# Substitutions in a minibinder against acidic phospholipase A2

The target is acidic phospholipase A2 from the tiger snake, Notechis scutatus scutatus. The site spans its amino terminus and neighbouring loops.

Target sequence: NVAQFDNMIECANYGSRPSWHYMEYGCYCGKEGSGTPVDELDRCCKAHDDCYTEAEKRRCHPKFSAYSWKCGSDGPTCDPETGCKRTVCDCDATAAKCFAKAPFNQANWNIDTETHCQ

Starting 74-residue binder: GYSKSKKKQLAKALKEILFAPKFAGLLAEKEFEKLLSDEKVTAEDFAEFFGFFFNEYPDFFAKKRKKVEEIVNQ

Predicted starting complex, target first:
């Protein structure tokens, strides 16, 4: 769920960047988005949005559903589960690791989506 | 039955949280209605979700935590 994803993000970056920095970034981060992703981090967010869309087609509830995961020395790890719990956990863990690797460009934080996300 | 009544009570409590300004946009009304209509989503699932919110924001939810716990323990 959304609270678990927040904690995963901070697990993946070892606490170097708080999860709220990703709430209003580019065209896709922290929002339902449109247009061409503006950079690598925004592409991570679009992939995460698409992962959620696929889970929702299978009647999962990605923002609501709880899953089982652990913060390991190499980042977040999903515990052995099946169905929606594992599917959503994999979406979040992939995104959290993607965020940790991508450069954060301050110029793309809180951009005007009406003008930049066509 | 009993689970459906608890689910409705917990869903009402969740809606009050999600439409508070601090959490605006966290779940859209469409997403919330999908949760209510899905027979596989139980009262226990709502209670579990509240647990994550209460742990994340303990002081903000102090009164709502007690209300939710009362519904769960009916």
């Amino acid at each position: 769920n959304v609270a678990q994803f927040d904690n995963m993000i901070e697990c993946a970056n070892y606490g170097s960047r708080p999860s709220w920095h990703y709430m209003e970034y580019g065209c896709y981060c922290g929002k339902e988005g449109s247009g061409t992703p503006v950079d690598e981090l925004d592409r991570c967010c679009k992939a995460h949005d698409d992962c959620y869309t696929e889970a929702e087609k299978r009647r999962c509830h990605p923002k609501f559903s709880a899953y089982s995961w652990k913060c390991g020395s190499d980042g977040p790890t999903c515990d052995p589960e099946t169905g929606c719990k594992r599917t959503v956990c994999d979406c979040d863990a992939t995104a959290a690791k993607c965020f940790a690797k991508a450069p954060f460009n301050q110029a793309n934080w809180n951009i005007d989506t009406e003008t930049h996300c066509q | 039955g009993y689970s459906k009544s608890k689910k409705k009570q917990l869903a009402k409590a969740l809606k009050e949280i999600l439409f508070a300004p601090k959490f605006a946009g966290l779940l859209a009304e469409k997403e919330f209605e999908k949760l209510l209509s899905d027979e596989k989503v139980t009262a226990e699932d709502f209670a579990e979700f509240f647990g994550f919110f209460f742990n994340e924001y303990p002081d903000f939810f102090a009164k709502k935590r007690k209300k939710v716990e009362e519904i769960v323990n009916q």

All structures and binding outcomes here are computed, not measured. Substitutions always refer to the binder.

## L27W, F46L, F52L, E56N

Binder Leu27 touches target Lys63, Phe46 touches target Phe64, Phe52 covers target Asn1, Ala3, Gln4 and Ala66, and Glu56 grazes target Asn7. What is the binding consequence of these substitutions?

Predicted binding is essentially unaltered, so the start remains the running best. Trp27 adds target Val2 and Phe64, and Asn56 hydrogen-bonds to target Ala3 and Asn7, perhaps offsetting packing lost by the smaller leucines.

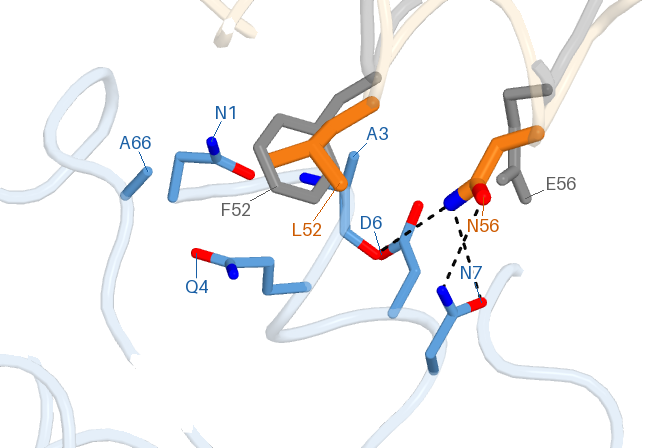
F52L and E56N (old side chains gray, new orange) with target residues in blue, including Ala3, Gln4 and Asn7. In every panel, a dashed line is a polar contact in that particular model; some don't hold up in repeat predictions, and the text doesn't count them.

## F32K, K40D

Neither binder Phe32, in helix 2, nor Lys40, in the following loop, steadily contacts the target. Is this mutant affinity-enhancing, affinity-reducing or neutral?

Strongly affinity-enhancing in the prediction, it becomes the running best. The pose shifts: the Asp40 backbone hydrogen-bonds to target Arg59, and binder Leu26 and Leu27 reach target Phe64. Removing a positive charge near arginine may help, though neither substitution is tested alone.

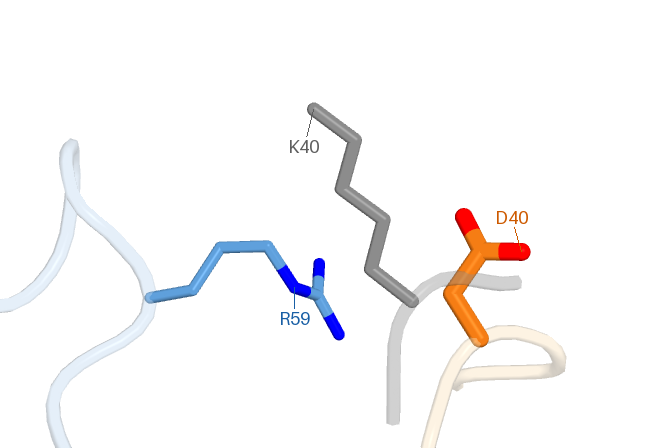
K40D with target Arg59, the old binder overlaid on the new pose.

## A28Y, F52D

Binder loop residue Ala28 grazes target Glu32, while Phe52 in helix 3 now covers target Asn1, Val2 and Phe64. Is this pair tolerated without loss of affinity?

No, predicted affinity falls sharply, and no reliable pose emerges. Aspartate probably suits this hydrophobic patch poorly, and tyrosine may add crowding.

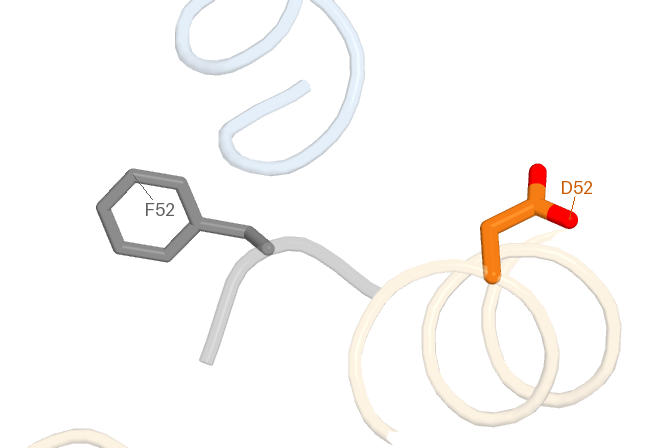
F52D, with the old binder overlaid.

## L35Y, D40W

Binder Leu35, in helix 2, rests on target Phe64, and the Asp40 backbone holds target Arg59. Is this mutant stronger or weaker than the running best?

Much weaker, as modelled. Tyr35 adds target His61, but Trp40 only brushes the surface, and binder Asp38 loses its salt bridge to target Arg59. Added bulk and lost charge may unsettle this acidic loop.

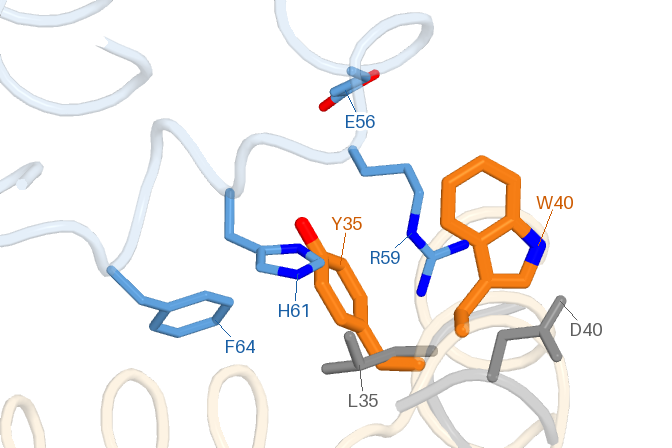
L35Y and D40W with target Glu56, Arg59, His61 and Phe64.

## L26D, L27A

Binder Leu26 touches target Val2 and Phe64, and its backbone bonds to target Lys63. Its loop neighbour Leu27 lies against target Lys63 and Phe64. Is this pair an upgrade?

No, a large predicted downgrade, without a dependable pose. The likely cause is removing hydrophobic packing with nothing to replace it.

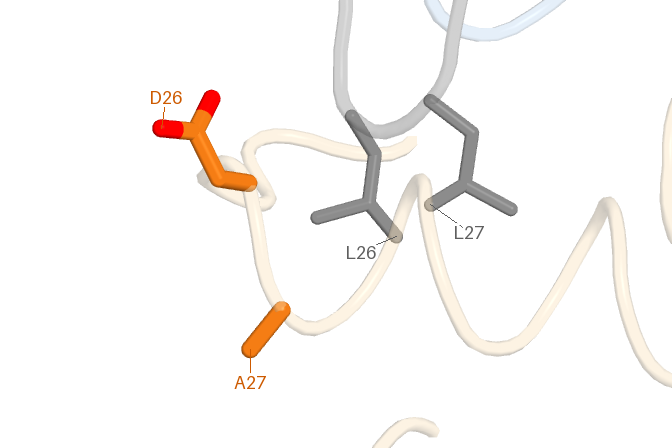
L26D and L27A, with the old binder overlaid.

## D38W, F52Y

Binder Asp38 pairs with target Arg59, and Phe52 covers target Asn1, Val2 and Phe64. How does this mutant fare against the running best?

It is predicted to fare far worse, and its placement is uncertain. Losing the salt bridge or burying a hydroxyl could be responsible.

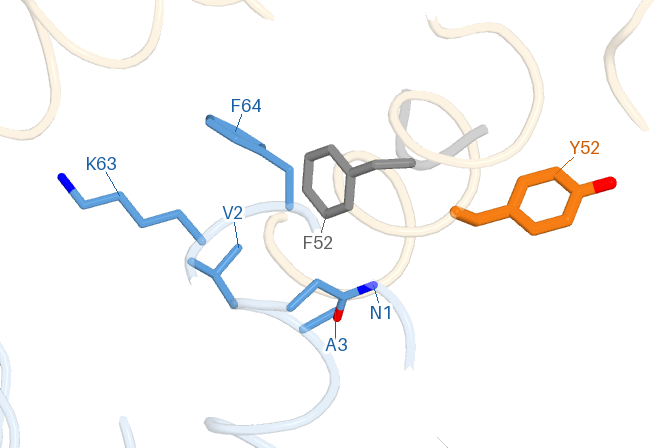
F52Y with target Asn1, Val2, Ala3, Lys63 and Phe64.

## Y2L, A24K, F49I, K64Q

Of these binder residues, only Phe49 in helix 3 steadily meets the target, at His61 and Phe64. What happens to binding?

Computed binding barely changes, and the running best stays. Ile49 keeps both contacts, suggesting that a ring is unnecessary, although binder Leu35 leaves target Phe64.

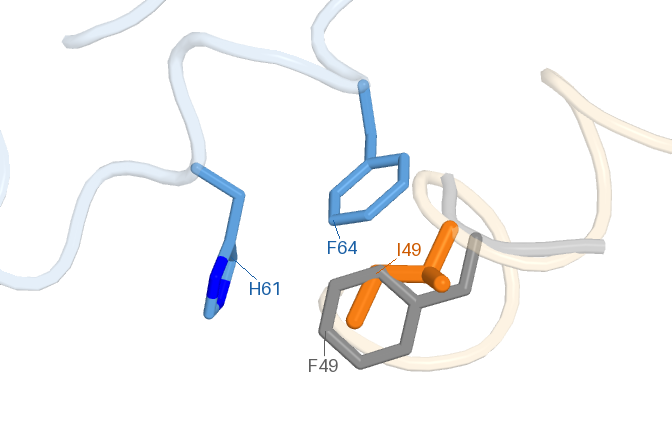
F49I with target His61 and Phe64.

## L26E, V41Y

Binder Leu26 contacts target Val2, Lys63 and Phe64, while loop residue Val41 grazes target Arg59. How should this mutant's effect on affinity be classified?

Affinity-reducing, by prediction. Tyr41 gains target His61, but Glu26 disengages and binder Leu27 loses its packing. A carboxylate seems a poor replacement for leucine against nonpolar side chains.

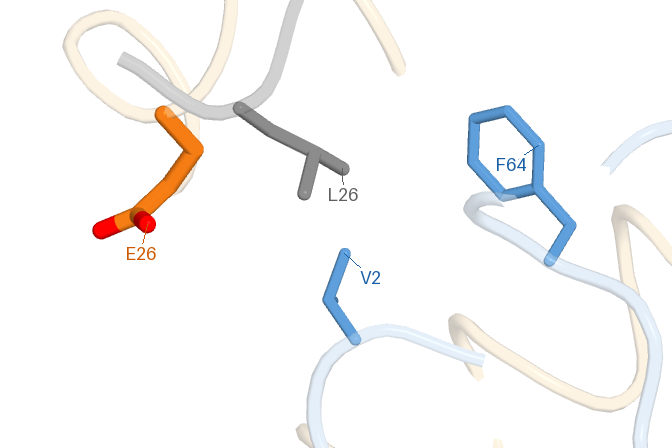
L26E with target Val2 and Phe64.

## D38Q, V41Y, F52D, F53W

Binder Asp38 pairs with target Arg59, which Val41 brushes, while binder Phe52 and Phe53 press against target Phe64. Does affinity survive these substitutions?

No, modelled affinity drops steeply, with no trustworthy pose. Disturbing both a charge pair and aromatic packing is a plausible cause.

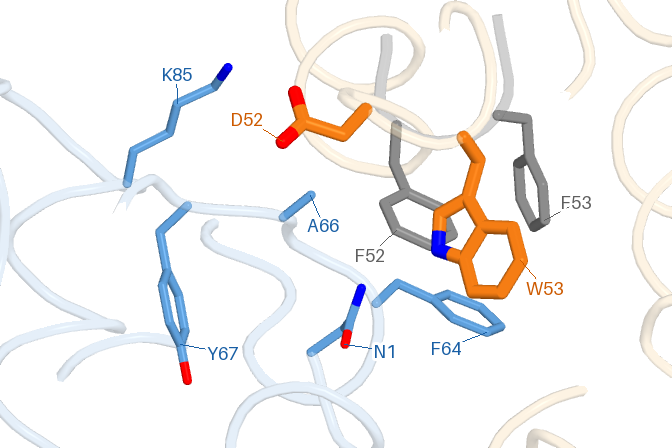
F52D and F53W with target Asn1, Phe64, Ala66, Tyr67 and Lys85, the old binder overlaid.

## A28Q, F52Q, F53W, E56I

Binder Ala28 grazes target Glu32. In helix 3, Phe52 and Phe53 meet target Phe64, and Glu56 meets target Ala3. Is this a stronger or weaker binder?

Far weaker in the prediction, with no settled pose. Polar glutamine and bulky tryptophan may spoil the fit around target Phe64, but individual effects cannot be separated.

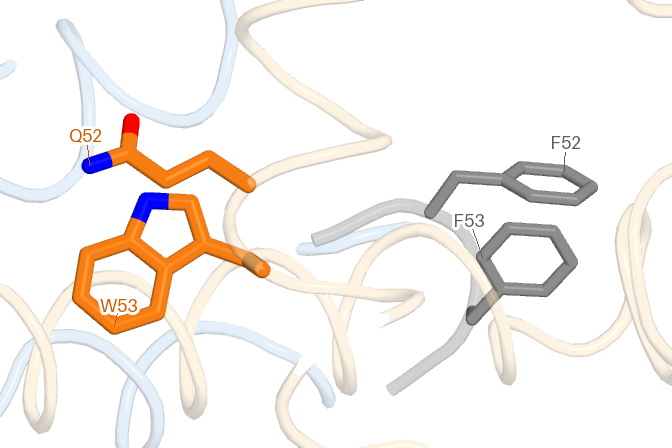
F52Q and F53W, with the old binder overlaid.

## P21F, L26D, L27A, E69K

Binder Pro21, in a loop, and Glu69, in helix 4, lack steady contacts. The two leucines together cover target Val2, Lys63 and Phe64. Is this mutant an upgrade?

No, more of a predicted sidegrade, and it is not kept. Asp26 and Ala27 disengage, but in a shifted pose Phe21 covers target Val2 and Ala3, while binder Leu14 and Leu18 reach target Phe64. This packing probably compensates, since L26D and L27A by themselves fare far worse.

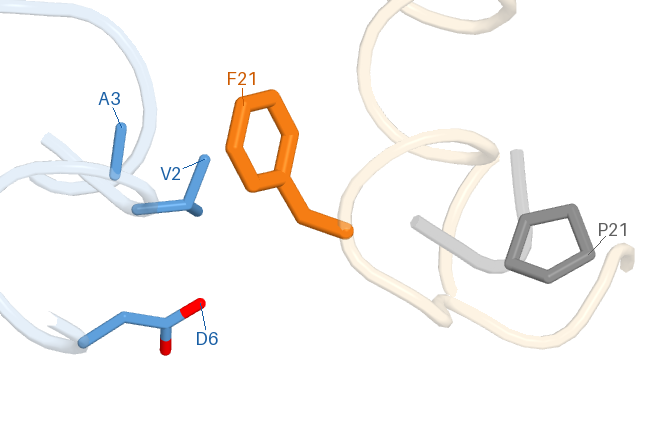
P21F with target Val2, Ala3 and Asp6, the old binder overlaid.

## L35Q, D45H

Binder Leu35 touches target Phe64, and Asp45 in helix 3 hydrogen-bonds to target His61. How does this pair fare?

Far worse, as computed, with no reliable placement. Glutamine may weaken the hydrophobic contact, and histidine may not reproduce aspartate's hydrogen bond.

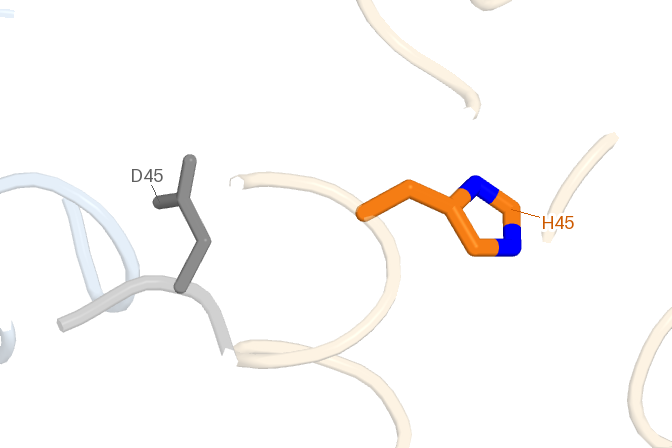
D45H, with the old binder overlaid.

## A20E, E56M

Binder loop residue Ala20 has no steady contact, while binder Glu56 rests on target Ala3. What do these substitutions do to binding?

Predicted binding is greatly reduced. Met56 touches target Ala3 and Asp6, but the pose shifts, pulling binder Leu26 and Leu27 off target Phe64 and Asp40 off target Arg59. Those losses probably outweigh the gains.

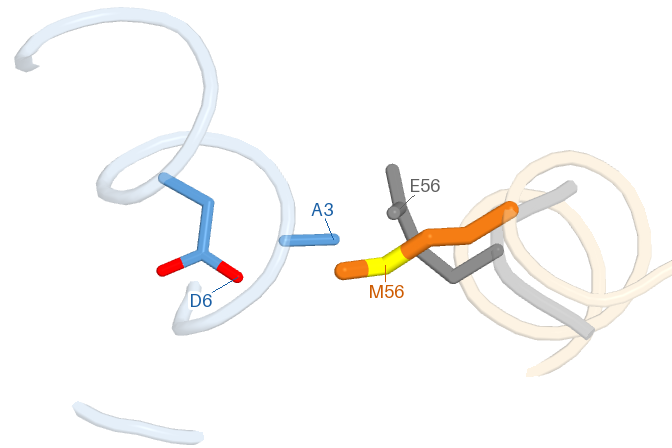
E56M with target Ala3 and Asp6, the old binder overlaid.

## A28S, V41L

Binder Ala28 and Val41 only skim target Glu32 and Arg59, respectively. Is this pair affinity-enhancing, affinity-reducing or neutral?

Affinity-enhancing as modelled, it becomes the running best. Ser28 hydrogen-bonds to target Glu32, while Leu41 grazes target Arg59 and His61. The small hydroxyl is a plausible contributor, though it is not tested alone.

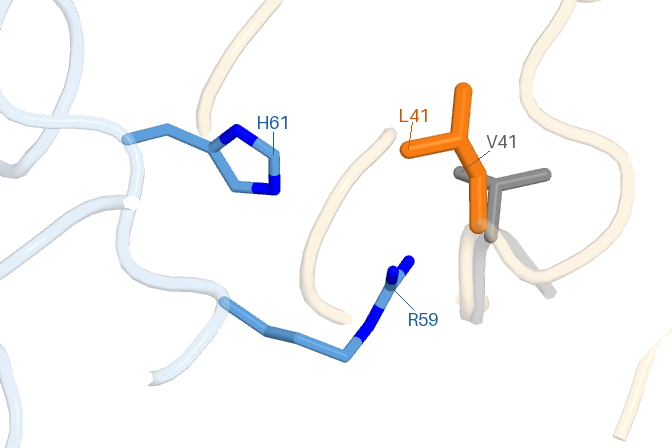
V41L with target Arg59 and His61.

## A13V, F19N

Binder Ala13 and Phe19, in helix 1, make no lasting target contact. Are these substitutions tolerated?

Yes, with predicted affinity about unchanged, and the running best stays. Neither new residue engages the target, which probably explains the tolerance.

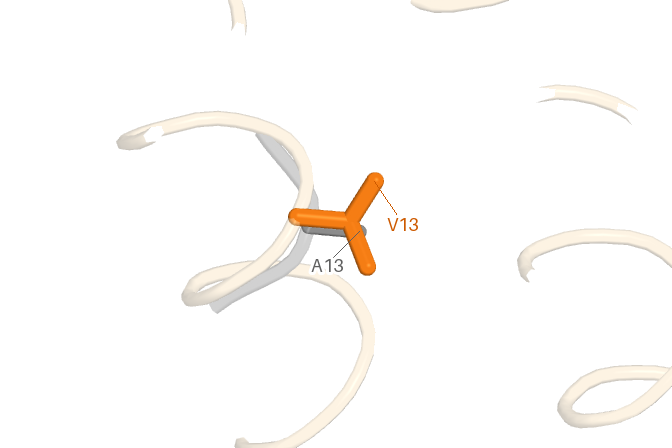
A13V in close-up.

## L35Y, D38V

Binder Leu35 now only brushes target His61 and Phe64, while Asp38 pairs with target Arg59. Is this mutant stronger or weaker?

It is expected to be much weaker. Tyr35 meets target Phe64 and salt bridges form elsewhere, but Val38 cannot pair with arginine. Both L35Y mutants lose that bridge, suggesting that it matters, though tyrosine itself may also hurt.

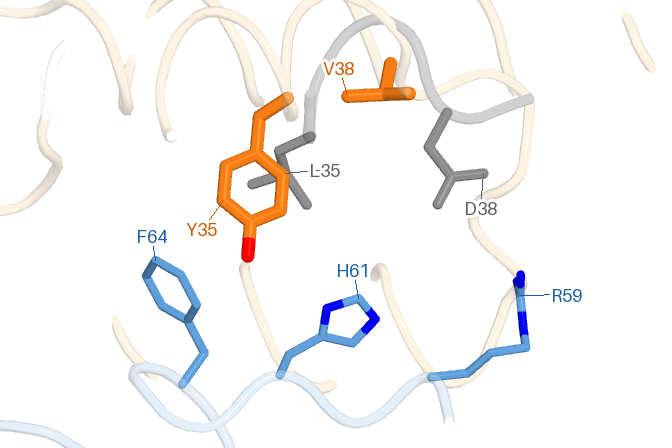
L35Y and D38V with target Arg59, His61 and Phe64.

## A24K, F49I, E70K, N73S

Binder Phe49 touches target His61 and Phe64, whereas binder Ala24, Glu70 and Asn73 have no steady partners. Is this set an upgrade?

No, a computed sidegrade that is not carried forward. Ile49 again keeps both contacts. Target Phe64 gains binder Leu35 and loses binder Leu26, perhaps an even trade.

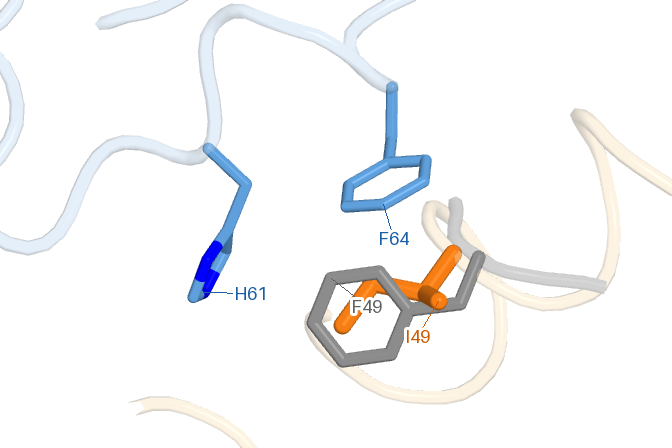
F49I beside target His61 and Phe64.

## F19N, E39P, F49I, F61L

Binder Phe49 lies against target His61 and Phe64. Binder Phe19 and loop residues Glu39 and Phe61 lack steady contacts. How does this mutant fare?

Slightly better in the prediction, making it the running best. Ile49 retains both partners, while binder Leu26 leaves target Phe64. The contacts do not explain the gain.

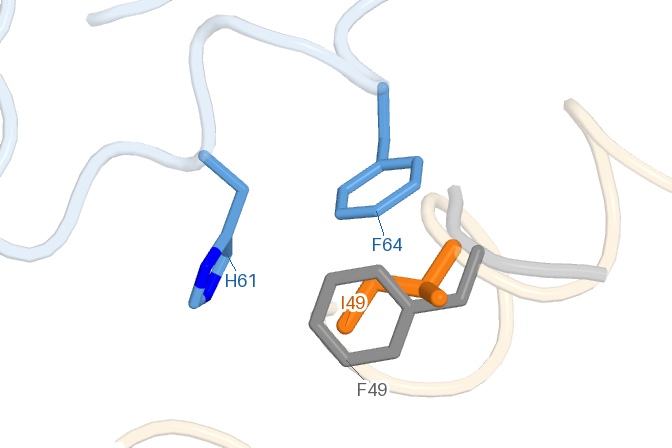
F49I with target His61 and Phe64.

## What this target wants

The best design carries F19N, A28S, F32K, E39P, K40D, V41L, F49I and F61L. It is predicted to bind far better than the start, with a confidently modelled interface.

Final sequence: GYSKSKKKQLAKALKEILNAPKFAGLLSEKEKEKLLSDPDLTAEDFAEIFGFFFNEYPDFLAKKRKKVEEIVNQ

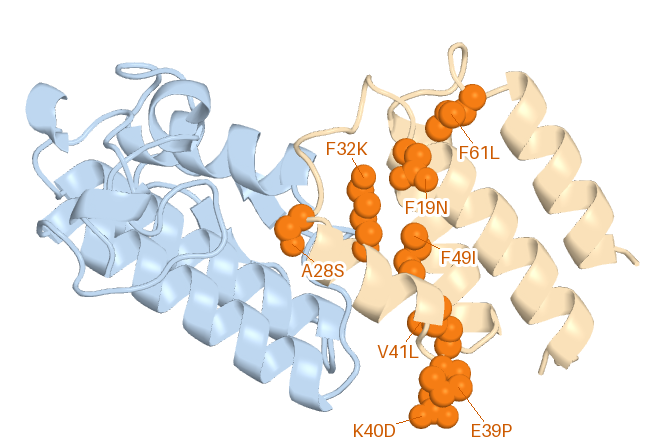
The final complex, with the target pale blue, the binder pale orange and substituted side chains as orange spheres.

The predictions favor hydrophobic cover around target Val2 and Phe64, supplied by binder Leu26, Leu27, Leu35, Phe52, Phe53 and either isoleucine or phenylalanine at 49. Around it they favor small polar partners: binder Ser28 for target Glu32, Asp45 for target His61, and Asp38 plus the Asp40 backbone for target Arg59.

They disfavor charged or polar replacements in the hydrophobic patch unless other packing compensates. Mutants that remove the binder's aspartates at 38, 40 or 45 also fare poorly. Because every mutant combines substitutions, these preferences remain inferences.